# Shaping a helical minibinder against a Fusobacterium peptidase

The target is an M42 family metallopeptidase from Fusobacterium, possibly a single domain of it.

Target sequence: MDSIDLIKKLSDVEGISGFEDNVLEVIKDEMKNFYNIEKDSMNNLYINNILPEERKKPVIMLEAHSDEVGFMIQSIEGNGLLKFIPIGGWSSQQVQAHKVKIQNSEGKYINGIISSVPPHFLKNDGKTEIKDMFIDIGAFSYEEVKEIYKIEIGAPVIPNVVCEYNEISKLFLGKAFDDRIGCAIITEVMKDIKNENLNVDVVGVISSQEEVGLRGAIVSSQKALPNVAIVLEGPPADDTFRNKYTSQGGIGKGVQIRHIDPTMIANPRLVKFIKDIAKKYNIKYQETVRESGGTNAGKIHLENLGIPTIVLGVPVRYAHSHHNFVSLNDYQETVKLVKALIKELNENIIKNF

Starting design, an 87-residue minibinder: SYKKIKREFKVAFRKAKKASKSYDNLRNLSYELNHIAYLFLRGNRVLDESPGASKKDKKDLKKYAKEFRKLRKEYKKLRKEKEKALQ

The predicted pose of the binder on its target:
Amino acid sequence: MDSIDLIKKLSDVEGISGFEDNVLEVIKDEMKNFYNIEKDSMNNLYINNILPEERKKPVIMLEAHSDEVGFMIQSIEGNGLLKFIPIGGWSSQQVQAHKVKIQNSEGKYINGIISSVPPHFLKNDGKTEIKDMFIDIGAFSYEEVKEIYKIEIGAPVIPNVVCEYNEISKLFLGKAFDDRIGCAIITEVMKDIKNENLNVDVVGVISSQEEVGLRGAIVSSQKALPNVAIVLEGPPADDTFRNKYTSQGGIGKGVQIRHIDPTMIANPRLVKFIKDIAKKYNIKYQETVRESGGTNAGKIHLENLGIPTIVLGVPVRYAHSHHNFVSLNDYQETVKLVKALIKELNENIIKNF
Amino acid sequence: SYKKIKREFKVAFRKAKKASKSYDNLRNLSYELNHIAYLFLRGNRVLDESPGASKKDKKDLKKYAKEFRKLRKEYKKLRKEKEKALQ
């Protein structure tokens, strides 16, 4: 599968936190002829995991999360409207009047829309909270929802969005690039390095439930137990509301290298190494110093006695909404950088981080 | 040589077993388990690169791997016990 088709497929596939199975099947299908694949009960996926007692080389972990933000059905009203809660971080100002799809008890998807109030009936500019919204599937009763559509309490709800690629701009428009873009990078890199002569071994890890508190990575980092970790992310872009001198993430500016977020200060020696390699390979990059938002790196870097960990990102416009933009060029620069890092790393370099 | 690595294994396992007696020593246990993991890296490399590696040396490494897995399981158990005690 080429890069464009891979990104589109990973964006489109359904998988809110706790329900990532279909995302993992896409990745397994791409990887099964290349590597041994393992899955744990937390729904983490391990590509080429090597037990510590069997290692002959230091191990680099490439990590991304499989889950997307979405919703869950909380209750069904007598008139057939559905109450729901957010799964992961949503702005209530951005969810109204958007198409969703609900997985029923038979595994089928039922189309719906998040309610809105027509402007004709608005008396004040007060915010509408998610607790005051409904999902409407066009049902007229509780019984219709339960018996005809077979929707149950606890049903996962996903943004109803199909990924498009624009050949002119080289941008994707779709959902869940946080963190399906990271999943795509791991998939492509692991294929590309399969037969390379390297001074390290590489494990790919697709962690679950990042959006609900970094839960999968607690388990996956303990099992993978790497010497170095590279967390691959779709971080939020701010280039539509900050100028180019103050922006922390923009489309078309290359790989985002993260110095800090609330959960981790990146190891300075690792950051320097990455920037030196990016310059050596003529890879375009941008840098960020973040005041908000964490990643699985926050859990991973604290495992054992501390694991040198970096977050490399492909900036996502309108992250944590139904519709996102990402750049193919930024994705390609990130793939190129990760491959260069893997090629250049060895035991002596890793010891000095 | 494998002989030197074998001595390092024995010392590290002794320290790890001592640390595994109480969750008060989790940091030391974690340190020794990481050291043992590094000794596996060196030991596996040496035996792989040595065409004349003895059957005994390979058996010893498998025995260490079994003990290592046992200690890692004990580490996870002790970590949970410490978390409960701090509630």
């Amino acid at each position: 599968m080429d890069s464009i088709d891979l990104i589109k497929k990973l964006s489109d596939v359904e998988g809110i936190s706790g329900f990532e199975d279909n995302v993992l099947e896409v990745i397994k299908d791409e990887m099964k002829n290349f590597y041994n694949i393992e899955k744990d009960s937390m729904n983490n996926l391990y590509i080429n995991n090597i037990l510590p007692e069997e290692r002959k080389k230091p191990v680099i972990m490439l990590e991304a999360h499989s889950d997307e933000v979405g919703f869950m059905i909380q209750s069904i009203e007598g008139n057939g409207l559905l109450k729901f809660i957010p799964i992961g971080g949503w702005s209530s100002q951005q969810v109204q009047a958007h198409k969703v799809k609900i997985q029923n008890s038979e595994g089928k998807y039922i189309n719906g829309i998040i309610s809105s109030v027509p402007p004709h009936f608005l008396k004040n500019d007060g915010k509408t909270e998610i607790k005051d919204m409904f999902i409407d599937i066009g049902a007229f009763s509780y019984e219709e929802v339960k018996e005809i559509y077979k929707i149950e309490i606890g049903a996962p709800v996903i943004p109803n969005v199909v990924c498009e690629y624009n050949e002119i701009s080289k941008l994707f428009l779709g959902k869940a690039f946080d963190d399906r873009i990271g999943c795509a990078i791991i998939t492509e890199v692991m294929k590309d390095i399969k037969n390379e002569n390297l001074n390290v071994d590489v494990v790919g890890v697709i962690s679950s439930q990042e959006e609900v508190g970094l839960r999968g990575a607690i388990v996956s980092s303990q099992k993978a137990l790497p010497n170095v970790a590279i967390v691959l992310e779709g971080p939020p872009a701010d280039d539509t509301f900050r100028n180019k001198y103050t922006s922390q993430g923009g489309i078309g500016k290359g790989v985002q290298i993260r110095h800090i977020d609330p959960t981790m200060i990146a190891n300075p020696r690792l950051v320097k190494f990455i920037k030196d390699i990016a310059k050596k390979y003529n890879i375009k990059y941008q840098e960020t110093v973040r005041e908000s938002g964490g990643t699985n790196a926050g859990k991973i870097h604290l495992e054992n006695l501390g694991i040198p960990t970096i977050v490399l990102g492909v900036p996502v416009r309108y992250a944590h909404s139904h519709h996102n933009f990402v750049s193919l060029n930024d994705y390609q620069e990130t793939v190129k950088l990760v491959k260069a890092l893997i090629k250049e790393l060895n035991e002596n370099i890793i010891k000095n981080f | 040589s494998y002989k030197k690595i074998k001595r390092e294994f024995k010392v590290a396992f002794r320290k790890a077993k001592k640390a595994s007696k109480s969750y008060d020593n989790l940091r030391n246990l974690s340190y020794e388990l990481n050291h043992i993991a590094y000794l596996f890296l060196r030991g596996n490399r040496v035996l792989d690169e040595s065409p004349g590696a003895s059957k005994k040396d390979k058996k010893d490494l498998k025995k260490y791997a079994k003990e290592f897995r046992k200690l890692r399981k004990e580490y996870k158990k002790l970590r949970k016990e410490k978390e409960k005690a701090l509630q």

The binder rests on the target through its second and third helices. On helix 2, binder Phe40, Leu41, Asn44, Arg45 and Asp48 follow the target's charged helix-and-loop stretch from Glu53 to Pro58. Binder Tyr31 and Asn34 meet the target's Asn304–Leu305 loop, while Tyr38 reaches target Glu347 and Lys351. Helix 3 covers target Pro52 and Glu53 and extends to Gln222 and Glu303.

All structures and binding changes here are computed, not measured. Each mutant carries swaps in the binder and is compared with the template, the best design so far.

## Arg45→Glu + Arg69→Thr

Binder Arg45 hydrogen-bonds to the backbone of target Lys56 and forms a salt bridge with target Glu347. Binder Arg69 pairs with target Glu53. With these swaps, the binder is predicted to grip the target far worse.

No reliable pose emerges. Both salt bridges lose their positive partner, and Glu45 would face another acid, so charge mismatch is a likely cause.

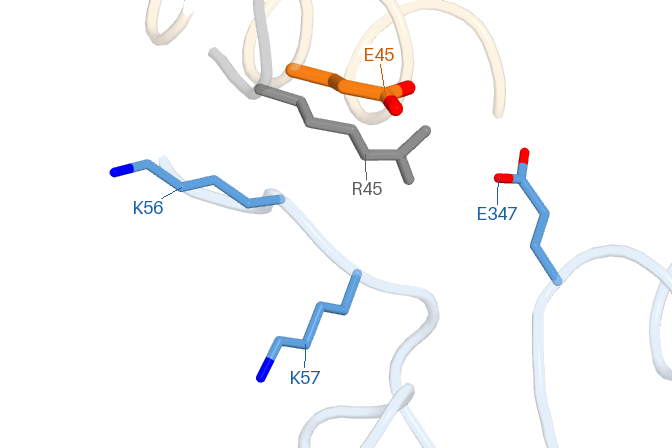
Arg45→Glu beside target Lys56, Lys57 and Glu347, with the old side chain gray, the new one orange and target residues blue. Only one of the repeated predictions is pictured each time, with dashes for its possible hydrogen bonds; the text follows the consensus of the predictions, so the two can differ.

## Phe40→Leu + Arg79→Trp

Binder Phe40 lies against target Glu53, while Arg79 touches target Gln222 and pairs with Glu303. The mutant is modelled to engage the target much less tightly than the template does.

Its placement is uncertain. Leucine offers less surface than phenylalanine, and tryptophan cannot form a salt bridge; either loss could matter.

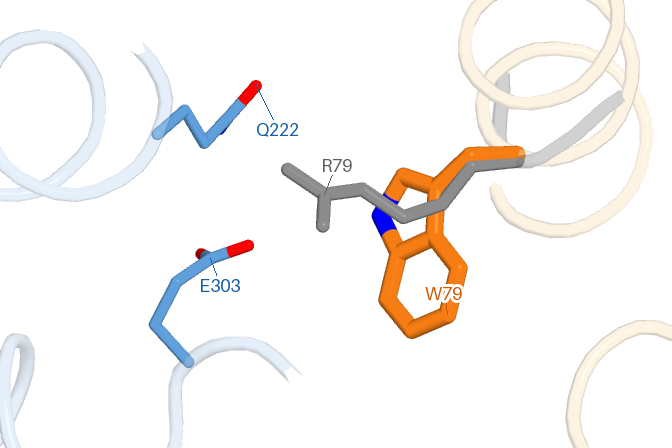
Arg79→Trp near target Gln222 and Glu303, with the mutant laid onto the template's pose.

## Leu41→Asp + Ala65→Lys

Binder Leu41 nestles against target Lys56, Lys57 and Pro58, and Ala65 touches target Glu53. This pair is predicted to lower affinity sharply.

The model finds no convincing arrangement. Aspartate might seem suited to neighbouring lysines, but their long hydrocarbon stems and the proline ring probably prefer a nonpolar partner.

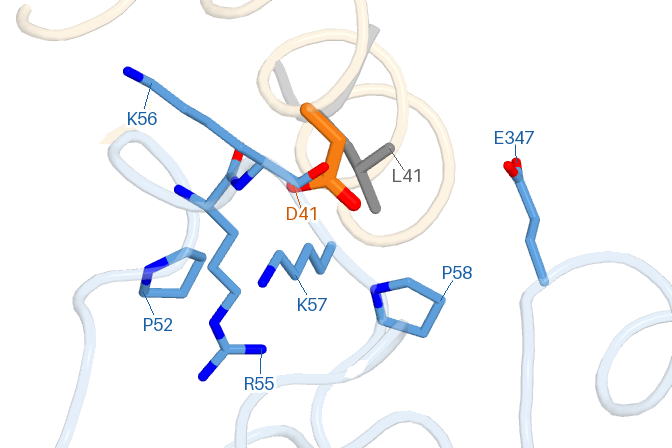
Leu41→Asp beside target Pro52, Arg55 through Pro58, and Glu347.

## Tyr31→Ala + Ala65→Lys

Binder Tyr31 rests on target Leu305, and Ala65 on target Glu53. Relative to the template, computed affinity rises.

Ala31 only grazes Leu305, while Lys65 lies along target Glu53 and Glu54 and forms a salt bridge with the latter. That charge pair plausibly drives the gain, though the alanine may contribute. Since Lys65 is tolerated here, Asp41 becomes the main suspect in the previous mutant. Both swaps enter the template.

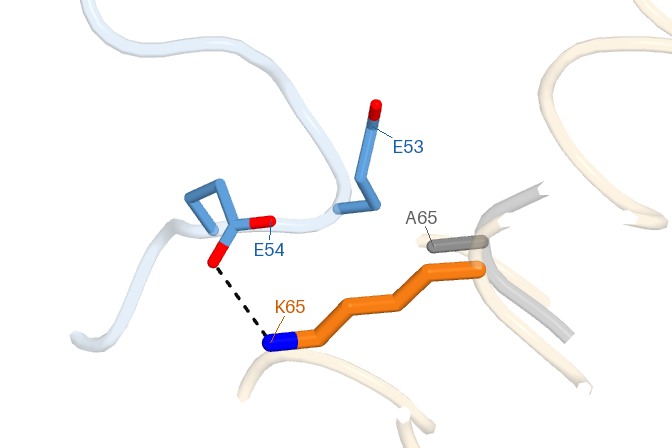
Ala65→Lys beside target Glu53 and Glu54.

## Ala37→Phe + Lys65→Asn + Arg79→Gly

Binder Ala37 just brushes target Pro52. Binder Lys65 and Arg79 pair with target Glu54 and Glu303, respectively. With these swaps, the predicted grip is far worse.

The binder shifts. Phe37 meets target Leu225 and Asn227, Asn65 hydrogen-bonds to target Glu53, and Gly79 makes no lasting contact. Binder Leu33 and Tyr38 gain contacts, but Ser30 and Asn34 lose their hydrogen bonds to target Asn304, and Phe68 leaves Pro52. The lost salt bridges, a ring too bulky for the original pose, or both may be responsible.

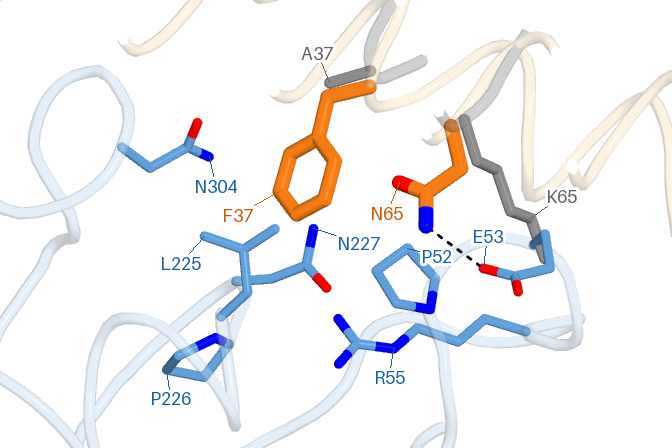
Lys65→Asn and Ala37→Phe near target Pro52, Glu53, Leu225, Asn227 and Asn304, with the old binder laid onto the new pose.

## Phe40→Met + Lys65→Glu

Binder Phe40 and Lys65 both touch target Glu53, and Lys65 also pairs with Glu54. The mutant is expected to bind much less tightly than the template.

No trustworthy pose is found. Glu65 would bring negative charge to an acidic patch, and flexible methionine may be a poor substitute for the flat ring.

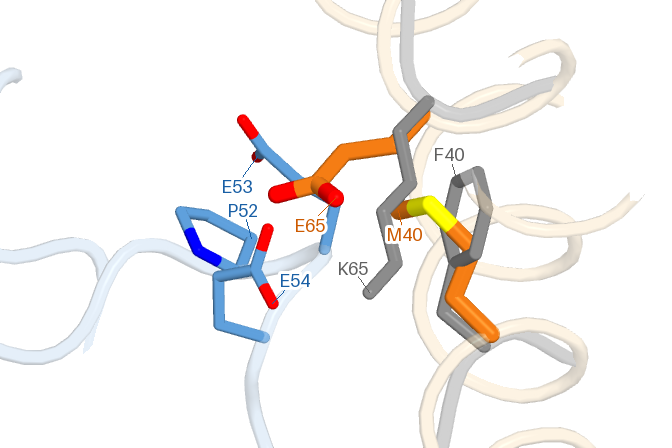
Lys65→Glu and Phe40→Met near target Pro52, Glu53 and Glu54, with the mutant laid onto the template's pose.

## Tyr38→Trp + Tyr75→Gln

In the current template, binder Tyr38 only skims target Glu347, and Tyr75 has no stable target contact. This pair is predicted to enhance affinity.

Trp38 spreads across target Asn227, Glu347 and Lys351, while Gln75 stays clear. The broader ring probably explains the gain, which comes despite the loss of binder Ser30's hydrogen bond to target Asn304. Both swaps are kept.

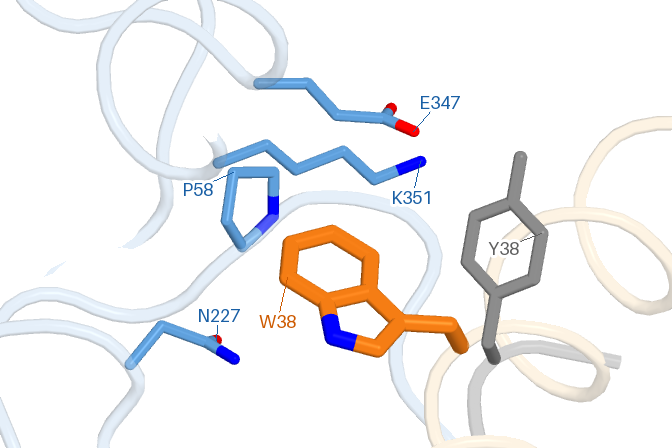
Tyr38→Trp among target Pro58, Asn227, Glu347 and Lys351.

## Lys6→Arg + Leu41→Ile + Val46→Ala

Of these binder residues, only Leu41 steadily touches the target, at Lys56, Lys57 and Pro58. Modelled affinity is raised relative to the template.

Ile41 now lies against target Arg55, Lys56 and Lys57; Arg6 and Ala46 remain off the interface. Isoleucine stays nonpolar, and its branching may fit this loop better, although indirect effects of the other swaps cannot be excluded. All three carry forward.

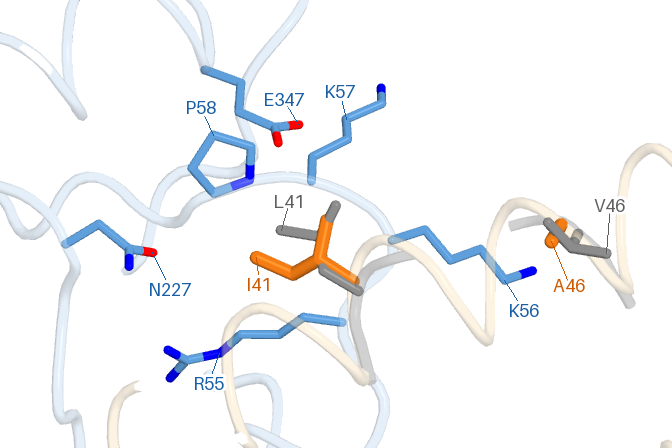
Leu41→Ile and Val46→Ala near target Arg55 through Pro58, Asn227 and Glu347.

## Lys18→Arg + Lys70→Glu

Neither binder Lys18, on helix 1, nor Lys70, on helix 3, holds a contact with the target. With these swaps, the predicted grip is about the same.

The new side chains also stay out of contact, which probably explains why even a charge reversal passes unnoticed. The template stands.

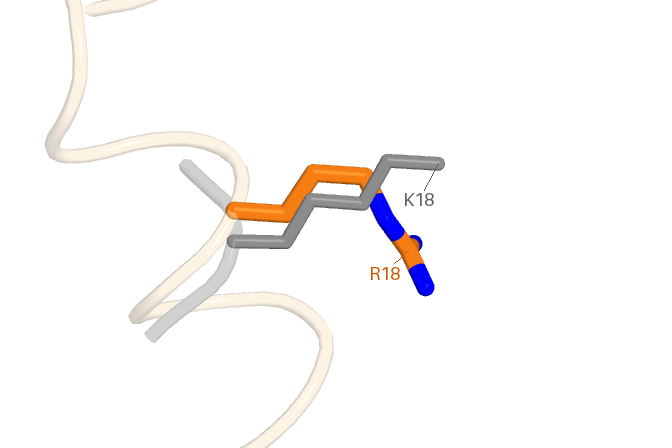
Lys18→Arg, with no target residue close enough to be drawn.

## Asn34→Asp + Phe40→Tyr

Binder Asn34 hydrogen-bonds to target Asn304 and also touches Leu305, while Phe40 lies on target Glu53. The mutant is computed to engage the target far less tightly than the template.

The model cannot place it with confidence. Aspartate gives up the amide's hydrogen-bond donor and adds charge near target Glu303, while tyrosine adds a hydroxyl that may not fit. Their effects cannot be separated.

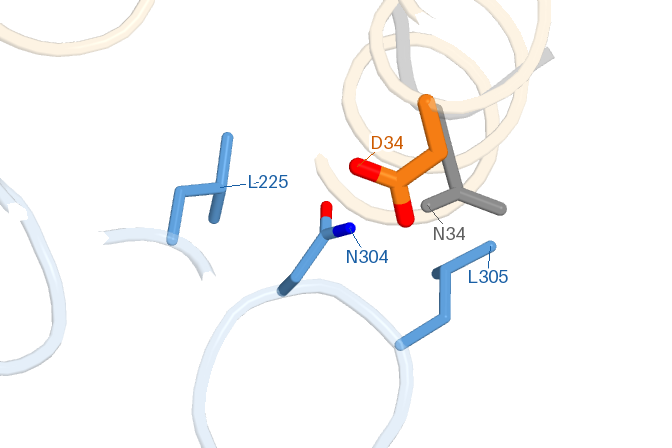
Asn34→Asp near target Leu225, Asn304 and Leu305, with the mutant laid onto the template's pose.

## Leu33→Ile + Ala37→Val

Binder Leu33 has no persistent target contact, and Ala37 lightly touches target Pro52. This pair is predicted to leave affinity roughly unchanged.

Val37 settles against Pro52, and Ile33 grazes target Leu225 and Asn304. Binder Ser30 and Gln75 gain contacts with Asn304, and Ile41 with Pro58, but Asn34 loses its hydrogen bond to Asn304. Gains and losses may cancel, and neither swap is kept.

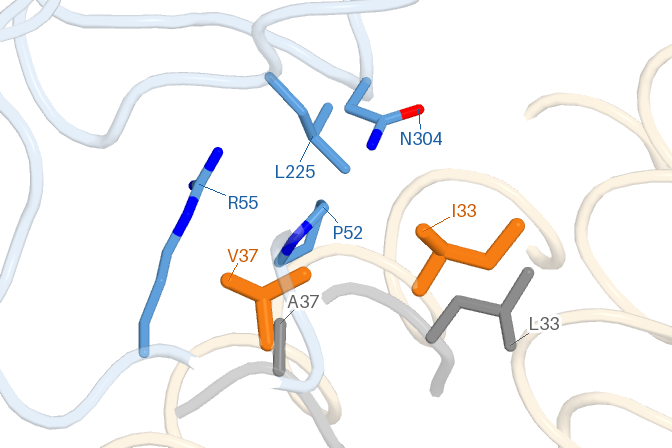
Ala37→Val and Leu33→Ile near target Pro52, Arg55, Leu225 and Asn304.

## Phe40→Tyr + Arg42→Glu + Phe68→Leu

Binder Phe40 and Phe68 both rest on target Glu53, with Phe68 also covering Pro52. Binder Arg42 makes no steady contact. Computed affinity falls far below the template's.

No dependable pose results. Tyr40 is shared with an earlier poor mutant, which casts suspicion on it, but losing the ring at 68 or reversing the charge at 42 could also hurt.

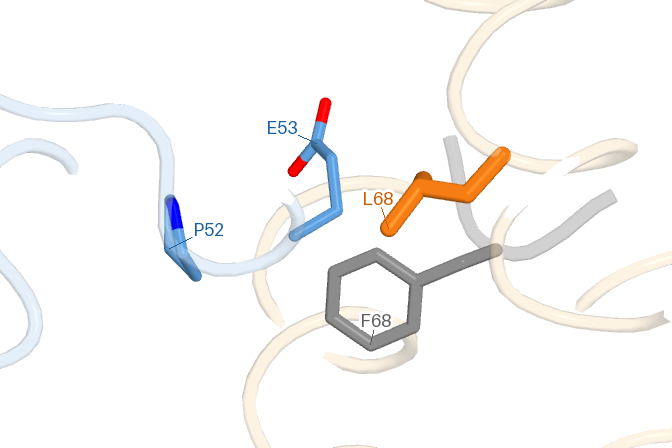
Phe68→Leu beside target Pro52 and Glu53.

## Phe68→Tyr + Arg72→Ile

Binder Phe68 covers target Pro52 and Glu53, and Arg72 hydrogen-bonds to the backbone of target Gln222. With these swaps, the binder is expected to grip about as well as before.

Tyr68 keeps the ring's contacts, while Ile72 loses touch with the target. This suggests that either ring serves at 68 and that the hydrogen bond is dispensable, unless the swaps offset each other. The template is unchanged.

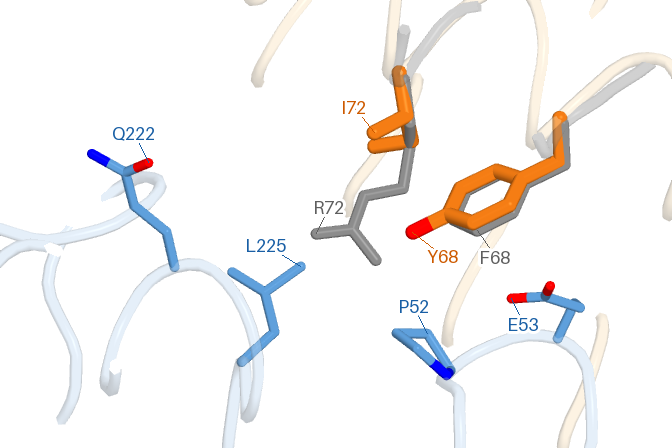
Phe68→Tyr and Arg72→Ile near target Pro52, Glu53, Gln222 and Leu225.

## Phe40→Arg + Asp48→Tyr

Binder Phe40 sits against target Glu53, and Asp48 forms a salt bridge with target Lys56. The mutant is predicted to hold the target much less tightly than the template does.

Its pose is unresolved. Arginine could in principle pair with Glu53, but that apparently does not make up for losing the phenyl ring, the salt bridge to Lys56, or both.

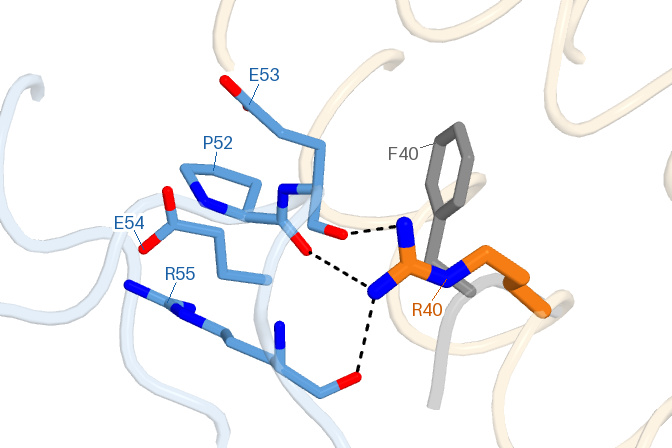
Phe40→Arg near target Pro52, Glu53, Glu54 and Arg55.

## Ser30→Phe + Ala37→Met

Binder Ser30 makes only glancing contact with target Asn304 and Leu305, as does Ala37 with target Pro52. This pair is modelled as affinity-enhancing.

Phe30 now lies firmly on Asn304 and Leu305, and Met37 spans target Pro52 and Leu225. Both probably bury nonpolar surface that the small residues left uncovered. Methionine's flexibility may also suit this space better than the rigid phenylalanine tried at 37. Both swaps join the template.

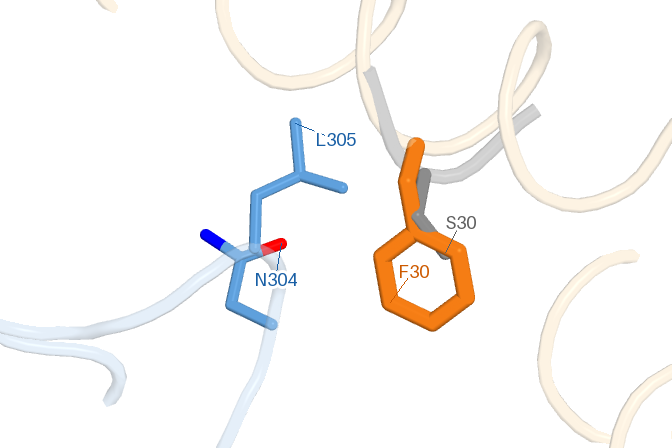
Ser30→Phe beside target Asn304 and Leu305.

## Met37→Gln + Arg79→Ala

Binder Met37 touches target Pro52 and Leu225, while Arg79 pairs with target Glu303. Relative to the template, predicted affinity is lowered.

Gln37 keeps Pro52 and hydrogen-bonds to target Asn227 but gives up Leu225, and Ala79 no longer reaches the target. The new hydrogen bond seems not to repay the lost packing and salt bridge. Neither swap is adopted.

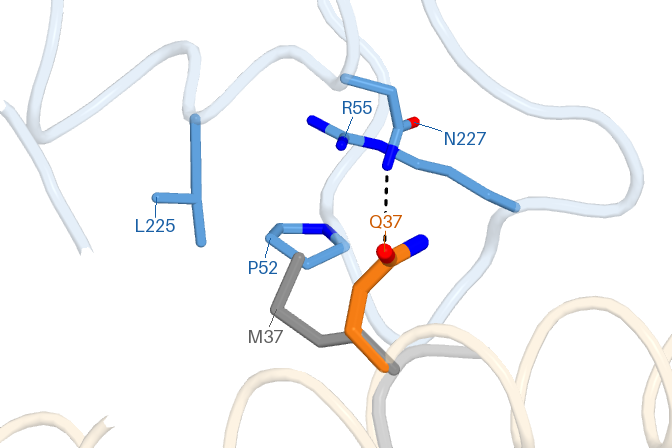
Met37→Gln near target Pro52, Arg55, Leu225 and Asn227.

## The resulting design

The best design overall is the template formed by Ser30→Phe + Ala37→Met. It also carries Arg6, Ala31, Trp38, Ile41, Ala46, Lys65 and Gln75. Its interface is modelled with confidence, and its predicted binding is far better than the starting design's.

Final sequence: SYKKIRREFKVAFRKAKKASKSYDNLRNLFAELNHIMWLFIRGNRALDESPGASKKDKKDLKKYKKEFRKLRKEQKKLRKEKEKALQ

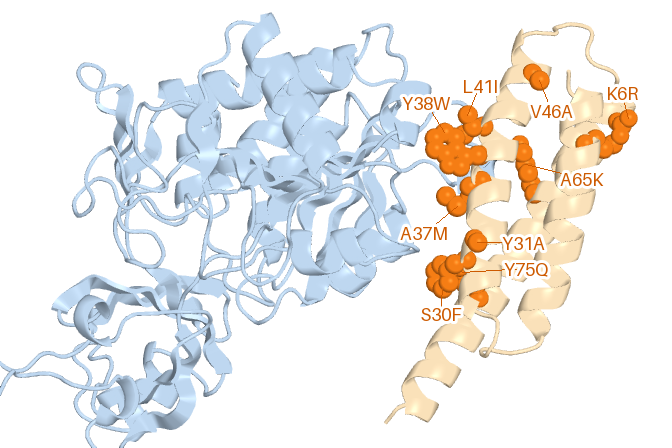
The final complex, with the target pale blue, the binder pale orange and side chains that differ from the start shown as orange spheres.

## What this target wants

The predictions favor generous nonpolar side chains along binder helix 2: Phe30 on target Asn304 and Leu305, Met37 between Pro52 and Leu225, Trp38 across Pro58, Asn227, Glu347 and Lys351, and Ile41 against the Arg55–Lys57 loop. They also favor rings over target Glu53, with phenylalanine at binder position 40 and phenylalanine or tyrosine at 68.

Around these, they favor complementary charges. Binder Arg45, Lys65, Arg69 and Arg79 pair with target Glu347, Glu54, Glu53 and Glu303, respectively, and binder Asp48 pairs with target Lys56. Amides supply hydrogen bonds, from binder Asn34 to target Asn304 and from binder Asn44 to the backbone of target Glu53 and Arg55.

The changes to avoid are acids at binder positions 34, 41, 45 or 65 and replacement of Phe40 or Arg79, all of which accompany weaker predicted binding. Every mutant combines swaps, so these preferences are inferences from patterns, and no single swap's effect is established.